The target was the coat protein of Peach associated luteovirus, the protein from which the viral capsid is built.

Target sequence: MPTKKGKGKGKKGKKNGKGRNSGANAKSVVVNVQSGGRGRTGRSAPGGNRVAGSGPGDHSNRFSFTVDDLHSASSGILKFGPNLSQYANFSNGILKSFHEYKITNLTVKYVSYASSTTSGAFAIEIDTSRKQTDLKSRIISFPVSKGFSRGFQARVLRGLLWHPTSEDQFWLVYKGNGKSTDIAGQFVISFNVNFQGPC

The starting design was a helical minibinder of 82 residues: HLSKAEREREKRKAKAIKKMKKAMKPFFQQEKDQVLRKLKKLAKHQGISPDGPEVKAAYQEFKQEVAAGEKKFLRQFKRMLD

Structure prediction before any mutation:
């Protein structure tokens, strides 16, 4: 007779008796990853990076990467361009095969793993001046304990003009306001890029 | 009747395509490796076998999506060389 679960030795089951039967929830999440590879959120494996194709012509390619292991005290700068160290295969790989690029669309998704009782918030800001090391005035904030998604159009990103591949186009600055180092979530970032002038 | 100039252009195109394919190979291999590790970590947190059929199927679908994107990108690059 097959058992659905491990023995559930629950010696430490002091937390929650019912939460142990999480097999149904776990199956639904893995099935979503398995079957939703075509959906906009279900396509990306957690933390994966990839090149996505675009429509006809030589216009757009969609790239995706993650910022993992975020906690409420995390902060950083994502420098979109040759200095995007969080996605080196893009910034030091494919990007260098061209003279010019433009990022025409950006989606920032935050996936929360945090308990609903976890306190704290993240804030993000697009910096087209590429000078800010901290948040300024045009910020977007969201709770650490909940999912979030925000799209940015080309006008916000300097994405209407071509940029040399030697320069960042814009920065995304993010900062948490908490003090906990417990892992709370990850960013899933996707963006469209047009390239020009192959080398 | 390819002229000498046309033959040299075709030679340069072939060399550029070969160079791009070589650059793409480690990029996509590293991406696949990272995703598999993360799928296994997610499965473990959810009480699902990290070596089970659910993880394997999700990984195969990811590989198919990556391969399709790779083909599109290379096709676009080839058109740029024309």
């Amino acid at each position: 007779m097959p058992t659905k679960k491990g023995k559930g030795k629950g010696k430490k089951g002091k937390k929650n008796g019912k939460g142990r039967n999480s097999g149904a929830n776990a199956k639904s999440v893995v099935v979503n990853v398995q079957s939703g590879g075509r959906g906009r959120t279900g396509r990306s494996a957690p933390g994966g990076n990839r090149v996505a194709g675009s429509g006809p012509g030589d216009h757009s390619n969609r790239f995706s990467f993650t910022v993992d292991d975020l906690h409420s005290a995390s902060s950083g700068i994502l420098k979109f361009g040759p200095n995007l160290s969080q996605y080196a295969n893009f910034s030091n790989g494919i990007l260098k095969s061209f003279h010019e690029y433009k990022i025409t669309n950006l989606t920032v998704k935050y996936v929360s793993y945090a308990s609903s009782t976890t306190s704290g918030a993240f804030a993000i800001e697009i910096d087209t001046s590429r000078k800010q090391t901290d948040l300024k005035s045009r910020i977007i904030s969201f709770p650490v304990s909940k999912g979030f998604s925000r799209g940015f159009q080309a006008r916000v990103l300097r994405g209407l003009l071509w940029h040399p591949t030697s320069e960042d186009q814009f920065w995304l600055v993010y900062k948490g306001n908490g003090k906990s180092t417990d892992i709370a979530g990850q960013f899933v970032i996707s963006f469209n890029v047009n390239f020009q002038g192959p080398c | 009747h390819l002229s000498k100039a046309e033959r040299e252009r075709e030679k340069r195109k072939a060399k550029a395509i070969k160079k791009m394919k070589k650059a793409m190979k480690p990029f996509f291999q590293q991406e696949k490796d990272q995703v598999l590790r993360k799928l296994k970590k997610l499965a473990k947190h959810q009480g699902i076998s990290p070596d089970g059929p659910e993880v394997k199927a999700a990984y195969q679908e990811f590989k198919q999506e990556v391969a399709a994107g790779e083909k599109k990108f290379l096709r676009q690059f080839k058109r740029m060389l024309d």

The site on the target combined helices, strands and loops. It included a helical stretch bearing Val29, Val30 and Val33, a strand running from Asn61 to Thr66 with the acidic Asp68 and Asp69 just beyond it, and nonpolar residues such as Ile94, Phe98, Phe195 and Pro198. All structures and outcomes here were computed, with effects judged from interface scores and not measured by experiment. Each round altered the best design so far, the incumbent, and was compared with it.

## Round 1: E31I and Q46M

Two polar residues in the binder's first helix were replaced, Glu31 by isoleucine and Gln46 by methionine. The starting design could not be placed reliably on the target, so neither had known partners. The pair was predicted to be deleterious and was dropped. The variant's placement was also uncertain, leaving no contacts to explain the loss or assign it to either replacement.

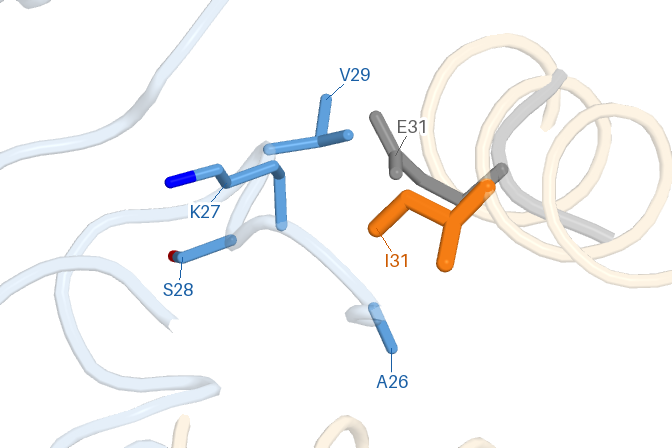
E31I near target Ala26 to Val29, with the old binder laid onto the new pose; in close-ups the old side chain is gray, the new one orange and target residues blue. In every panel, a dashed line is a polar contact in that particular model; only those that persist from model to model count as bonds in the text.

## Round 2: F73Y

Phe73, in the binder's second helix and without defined contacts, became tyrosine. The variant was probably inferior by the score, and the starting design remained the incumbent. No dependable binding geometry emerged. The added hydroxyl may have been unwelcome in nonpolar surroundings, but the model could not show this.

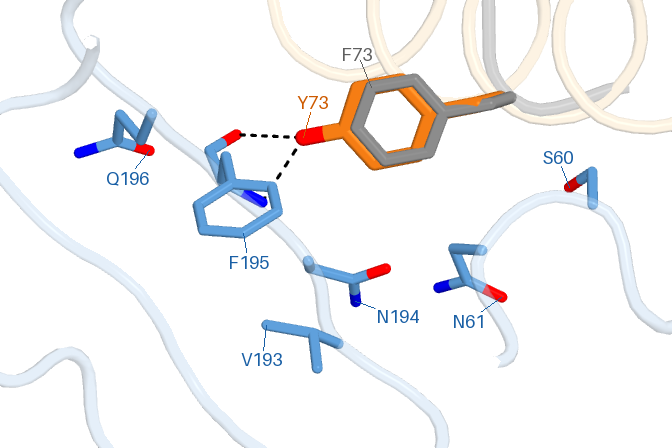
F73Y near target Ser60, Asn61 and Phe195, with the old binder superposed on the new pose.

## Round 3: F77V

One turn along the same helix, valine replaced Phe77, whose partners were likewise unknown. This was expected to hurt, and it was not kept. The complex remained too uncertain to interpret. Valine is smaller than phenylalanine and less suited to a helix, and either property might have mattered.

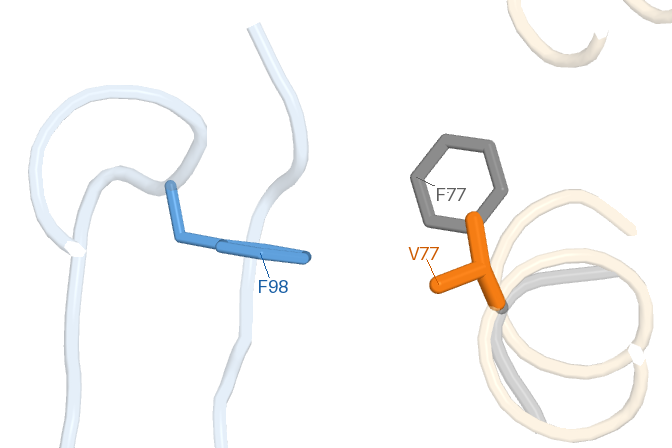
F77V beside target Phe98, with the old binder superposed on the new pose.

## Round 4: F73L and F77Y

Binder Phe73 and Phe77, still without assignable contacts, became leucine and tyrosine respectively. The modelled interaction got stronger, and both replacements entered the incumbent.

The binder now took a defined position. Its Leu73 lay against target Ile94, Phe98 and Phe195, while its Tyr77 met target Phe98 and Pro198. Leucine may have fitted this hydrophobic patch better than a rigid ring, with tyrosine preserving a broad aromatic face next to it. This round alone could not separate their contributions.

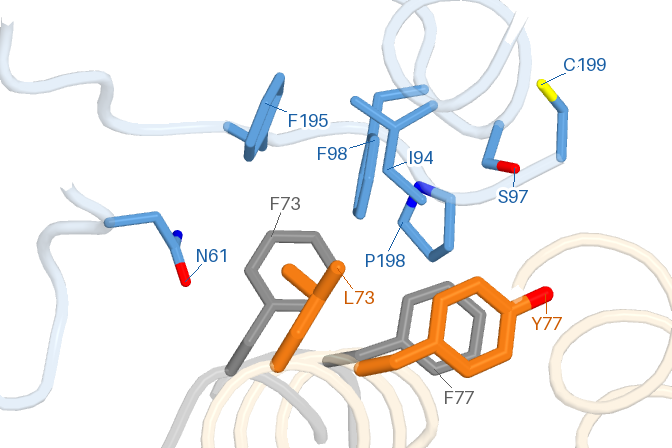
F73L and F77Y among target Ile94, Phe98, Phe195 and Pro198.

## Round 5: K38A

Lys38, in the binder's first helix, rested on target Thr66 and formed a salt bridge with target Asp68. Its replacement by alanine was predicted to stabilize the complex greatly, and was carried forward.

Ala38 touched target Val33, and the binder shifted. Binder Met20 left target Ser97 and, along with binder Met24, reached target Ile94, while the backbone of binder Pro26 gained a hydrogen bond to target Asn89. The long lysine had plausibly kept the helix from settling, at a cost greater than its salt bridge repaid.

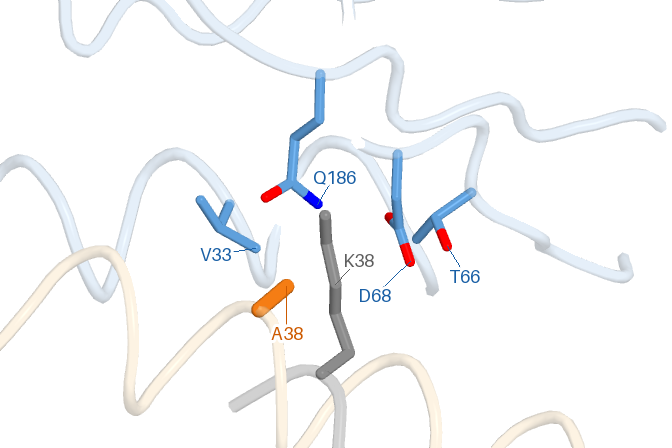
K38A with target Val33, Thr66, Asp68 and Gln186.

## Round 6: M20N

Asparagine replaced Met20, a first-helix residue that lay against target Ile94 and Phe98. The modelled interaction became far weaker, so methionine stayed. The binder could no longer be positioned with confidence. A short, polar amide was probably a poor cover for these hydrophobic residues, and asparagine's low helix propensity may have added to the cost.

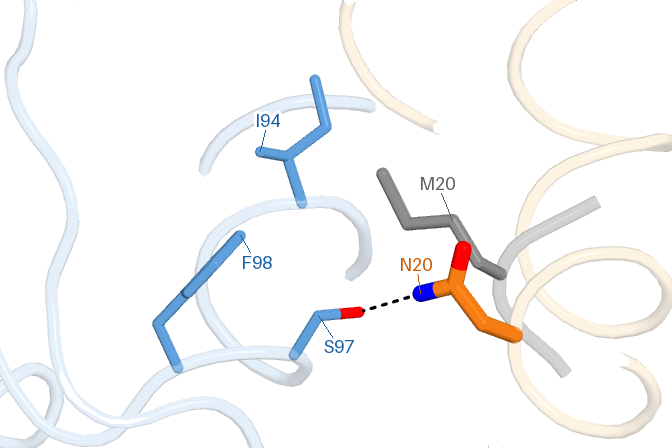
M20N with target Ile94, Ser97 and Phe98.

## Round 7: I48M

Ile48, in the loop between the binder's helices, had no persistent contact with the target and was changed to methionine. The replacement was predicted to be neutral and was not adopted. Met48 reached target Val29, but binder Leu73 lost its contact with target Ile94. These changes may have offset each other, or a contact from a flexible loop side chain may simply have been worth little.

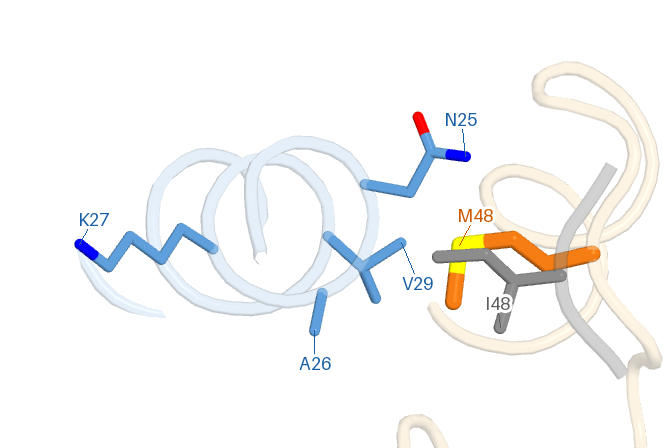
I48M near target Asn25, Ala26, Lys27 and Val29.

## Round 8: Y77F

Binder Tyr77, which leaned on target Phe98 and Pro198, was returned to phenylalanine. By the score the two designs were about level, and the incumbent kept tyrosine.

Phe77 had the same partners, suggesting that the ring mattered more than the hydroxyl, in keeping with the loss seen for valine. The result also pointed to F73L as the likelier source of the gain in round 4, although this comparison was made with Ala38 already present.

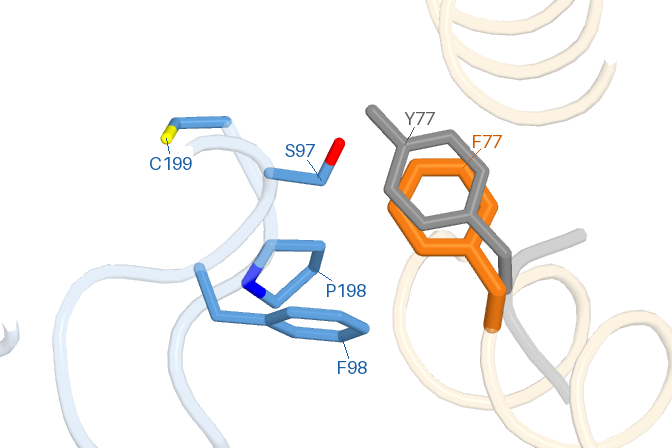
Y77F with target Ser97, Phe98, Pro198 and Cys199.

## Round 9: V35M

In the binder's first helix, Val35 made no consistent contact with the target. Methionine in its place was expected to help, and the variant became the incumbent.

Met35 reached target Val33, and binder His45 gained a hydrogen bond to the backbone of target Ser112. The longer side chain probably spanned a gap that valine could not, adding nonpolar packing next to binder Ala38. Methionine also suits a helix better than valine does.

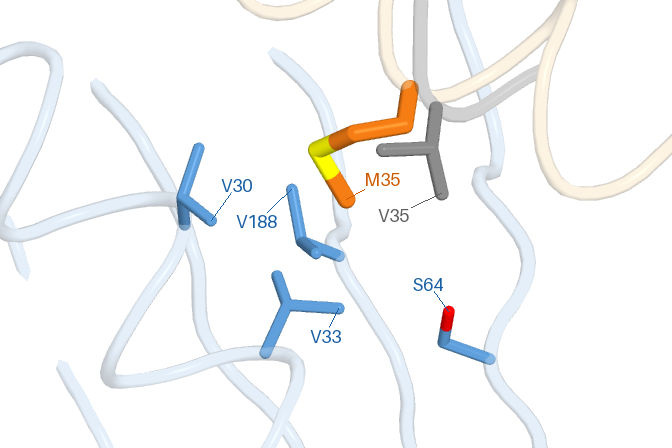
V35M with target Val30, Val33, Ser64 and Val188.

## Round 10: A58R and L81R

Arginine was placed at two positions in the binder's second helix. Ala58 had only grazed target Val30, and Leu81 had rested on target Pro198. The modelled interaction was essentially unchanged, and neither replacement was retained.

Arg58 lay along target Val30 and Gln34, hydrogen bonding to the latter. Arg81 kept the Pro198 contact and hydrogen bonded to the backbone of target Cys199. Elsewhere, binder Met20 met target Ser97, binder Leu42 met target Tyr113, and binder Lys41 formed a salt bridge with target Asp68, while binder His45 lost its bond to target Ser112. The new contacts brought no net gain, perhaps because exposed polar interactions barely repay the cost of displacing water and ordering long side chains.

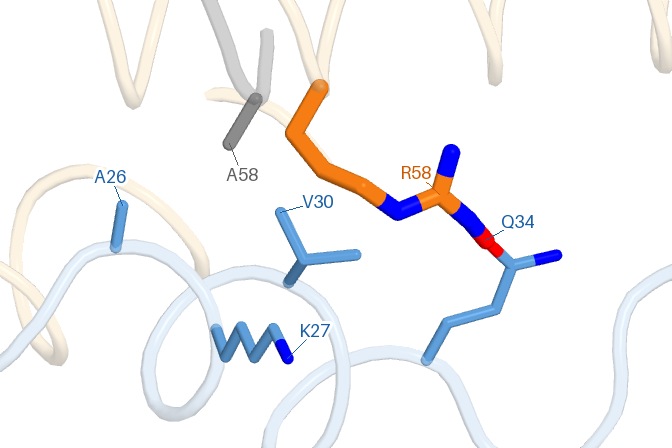
A58R with target Ala26, Lys27, Val30 and Gln34.

## Round 11: E31Y and Q76T

Binder Glu31 became tyrosine, and Gln76 in the second helix became threonine. Glu31 had hydrogen bonded to the backbone and side chain of target Ser64. Gln76 had touched target His59 and hydrogen bonded to target Asn61 and the backbone of Asp58. Together the replacements were predicted to destabilize the complex severely, and both were discarded.

Tyr31 lay against target Ala52, Phe63 and Ser64 and hydrogen bonded to His59, whereas Thr76 had no lasting partner. The binder moved: its Gln30 bonded to the backbone of target Asn89, its Lys72 met target Ser60, its Met35 traded target Val33 for Ser64, and its His45 released target Ser112. The bulky ring may have displaced the helix, or threonine may have been too short to maintain glutamine's bonds. Neither replacement was tried alone.

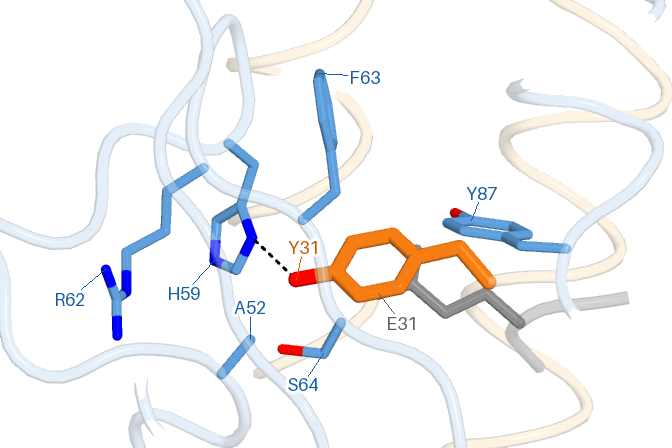
E31Y with target Ala52, His59, Phe63 and Ser64.

## Round 12: M20F

Phenylalanine replaced binder Met20, which in this incumbent touched target Phe98. The change was expected neither to help nor to hurt, and Met20 remained.

Phe20 covered target Ile94, Ser97 and Phe98, but binder Leu42 lost target Val29 and binder His45 lost its bond to target Ser112. Read alongside the asparagine result, this suggested that the position needed a sizeable hydrophobic side chain and was tolerant of its shape.

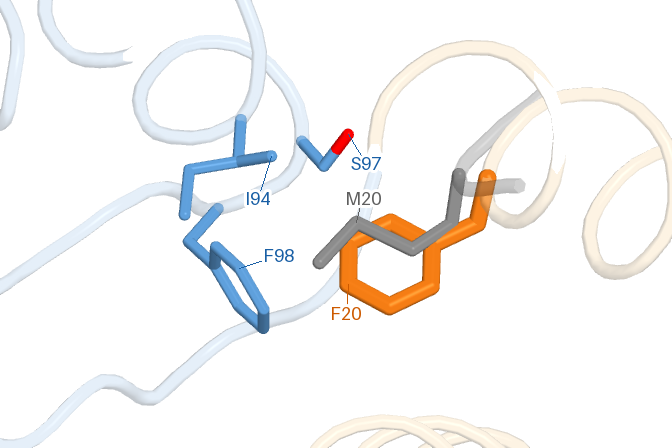
M20F with target Ile94, Ser97 and Phe98.

## Round 13: E31Q

Binder Glu31, hydrogen bonded to the side chain and backbone of target Ser64, was changed to glutamine. This variant was superior by the score and took over as the incumbent.

Gln31 kept the bond to the Ser64 backbone, lay against target Phe63 and hydrogen bonded to target Tyr87. The backbone of binder Phe27 also bonded to Tyr87, and binder Leu42 reached target Tyr113, though the bond from binder His45 to target Ser112 was lost. A neutral amide is probably easier to bury beside aromatic rings than a carboxylate, and it can both donate and accept hydrogen bonds. Isoleucine and tyrosine lack this slim polar shape, which fitted their results, although each had been paired with another replacement.

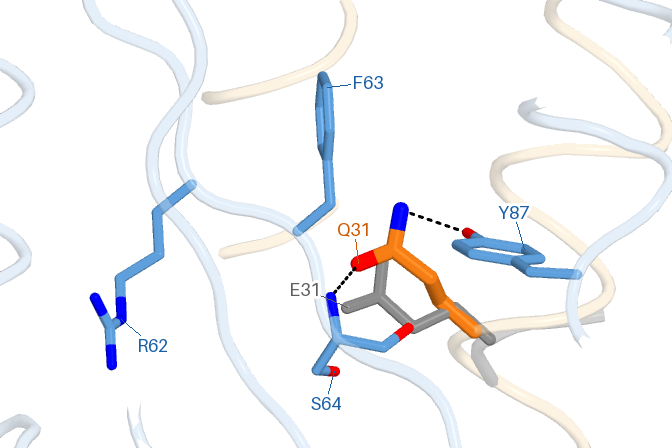
E31Q with target Arg62, Phe63, Ser64 and Tyr87.

## Round 14: L42H

Leu42, in the binder's first helix, sat among target Val29, Val33, Val111 and Tyr113. Replacing it with histidine left the predicted stability of the complex about the same, and leucine was kept. His42 held on to Val29 and Val33, gave up Val111 and Tyr113, and both touched and hydrogen bonded to target Asn32. The polar bond may have compensated for the lost packing.

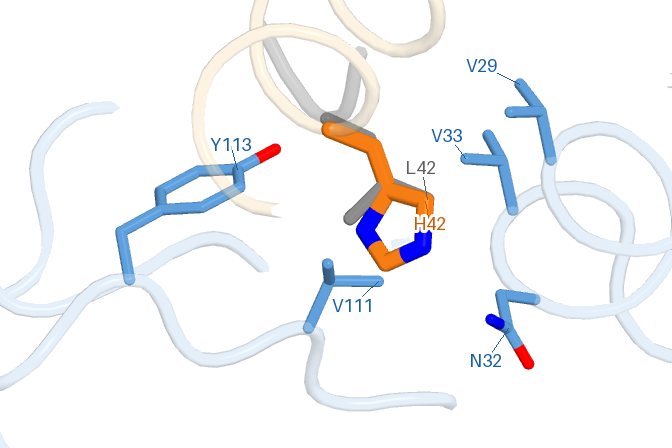
L42H with target Val29, Asn32, Val33, Val111 and Tyr113.

## Round 15: L42M

Binder Leu42, with the same partners as before, was replaced by methionine. The prediction was neutral, and the incumbent stood. Met42 retained target Val33, Val111 and Tyr113 while exchanging Val29 for Asn32. This part of the site appeared to accept several medium-sized side chains, all of which reached Val33.

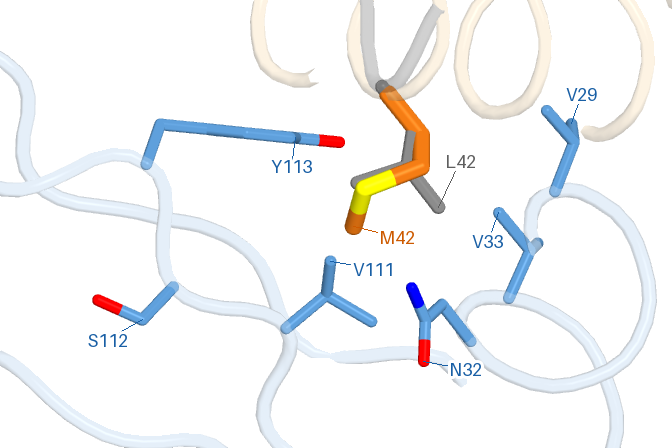
L42M with target Val29, Asn32, Val33, Val111 and Tyr113.

## The resulting design

The best design overall came from round 13 and carried E31Q, V35M, K38A, F73L and F77Y. It was far superior to the start by the score, and its interface was predicted with confidence.

Final sequence: HLSKAEREREKRKAKAIKKMKKAMKPFFQQQKDQMLRALKKLAKHQGISPDGPEVKAAYQEFKQEVAAGEKKLLRQYKRMLD

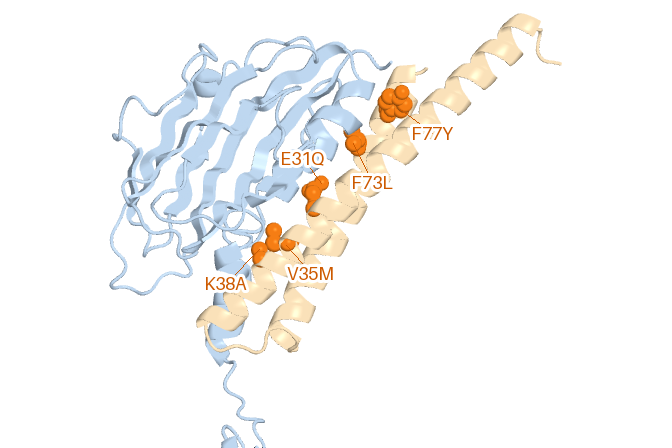
The whole final complex, with the target pale blue, the binder pale orange and side chains that differ from the start as orange spheres.

The predictions favored hydrophobic cover for target Ile94, Phe98, Phe195 and Pro198. On the binder this meant methionine or phenylalanine at 20, leucine at 73 and an aromatic ring at 77, supported by Met24, Phe27 and Met80, which were never varied. Facing target Val33, they favored a small residue at binder position 38 and a longer nonpolar one at 35. Along the target strand they favored neutral glutamine at binder position 31, with binder Gln34 and Gln76 also hydrogen bonding to the target backbone, though the separate value of those two was not established.

Binder positions 42, 48, 58 and 81 tolerated the replacements tried, and new contacts there brought no predicted gain. The predictions argued against a short polar residue at 20, lysine at 38, valine at 77, a negative charge at 31, tyrosine at 31 combined with threonine at 76, and probably tyrosine at 73.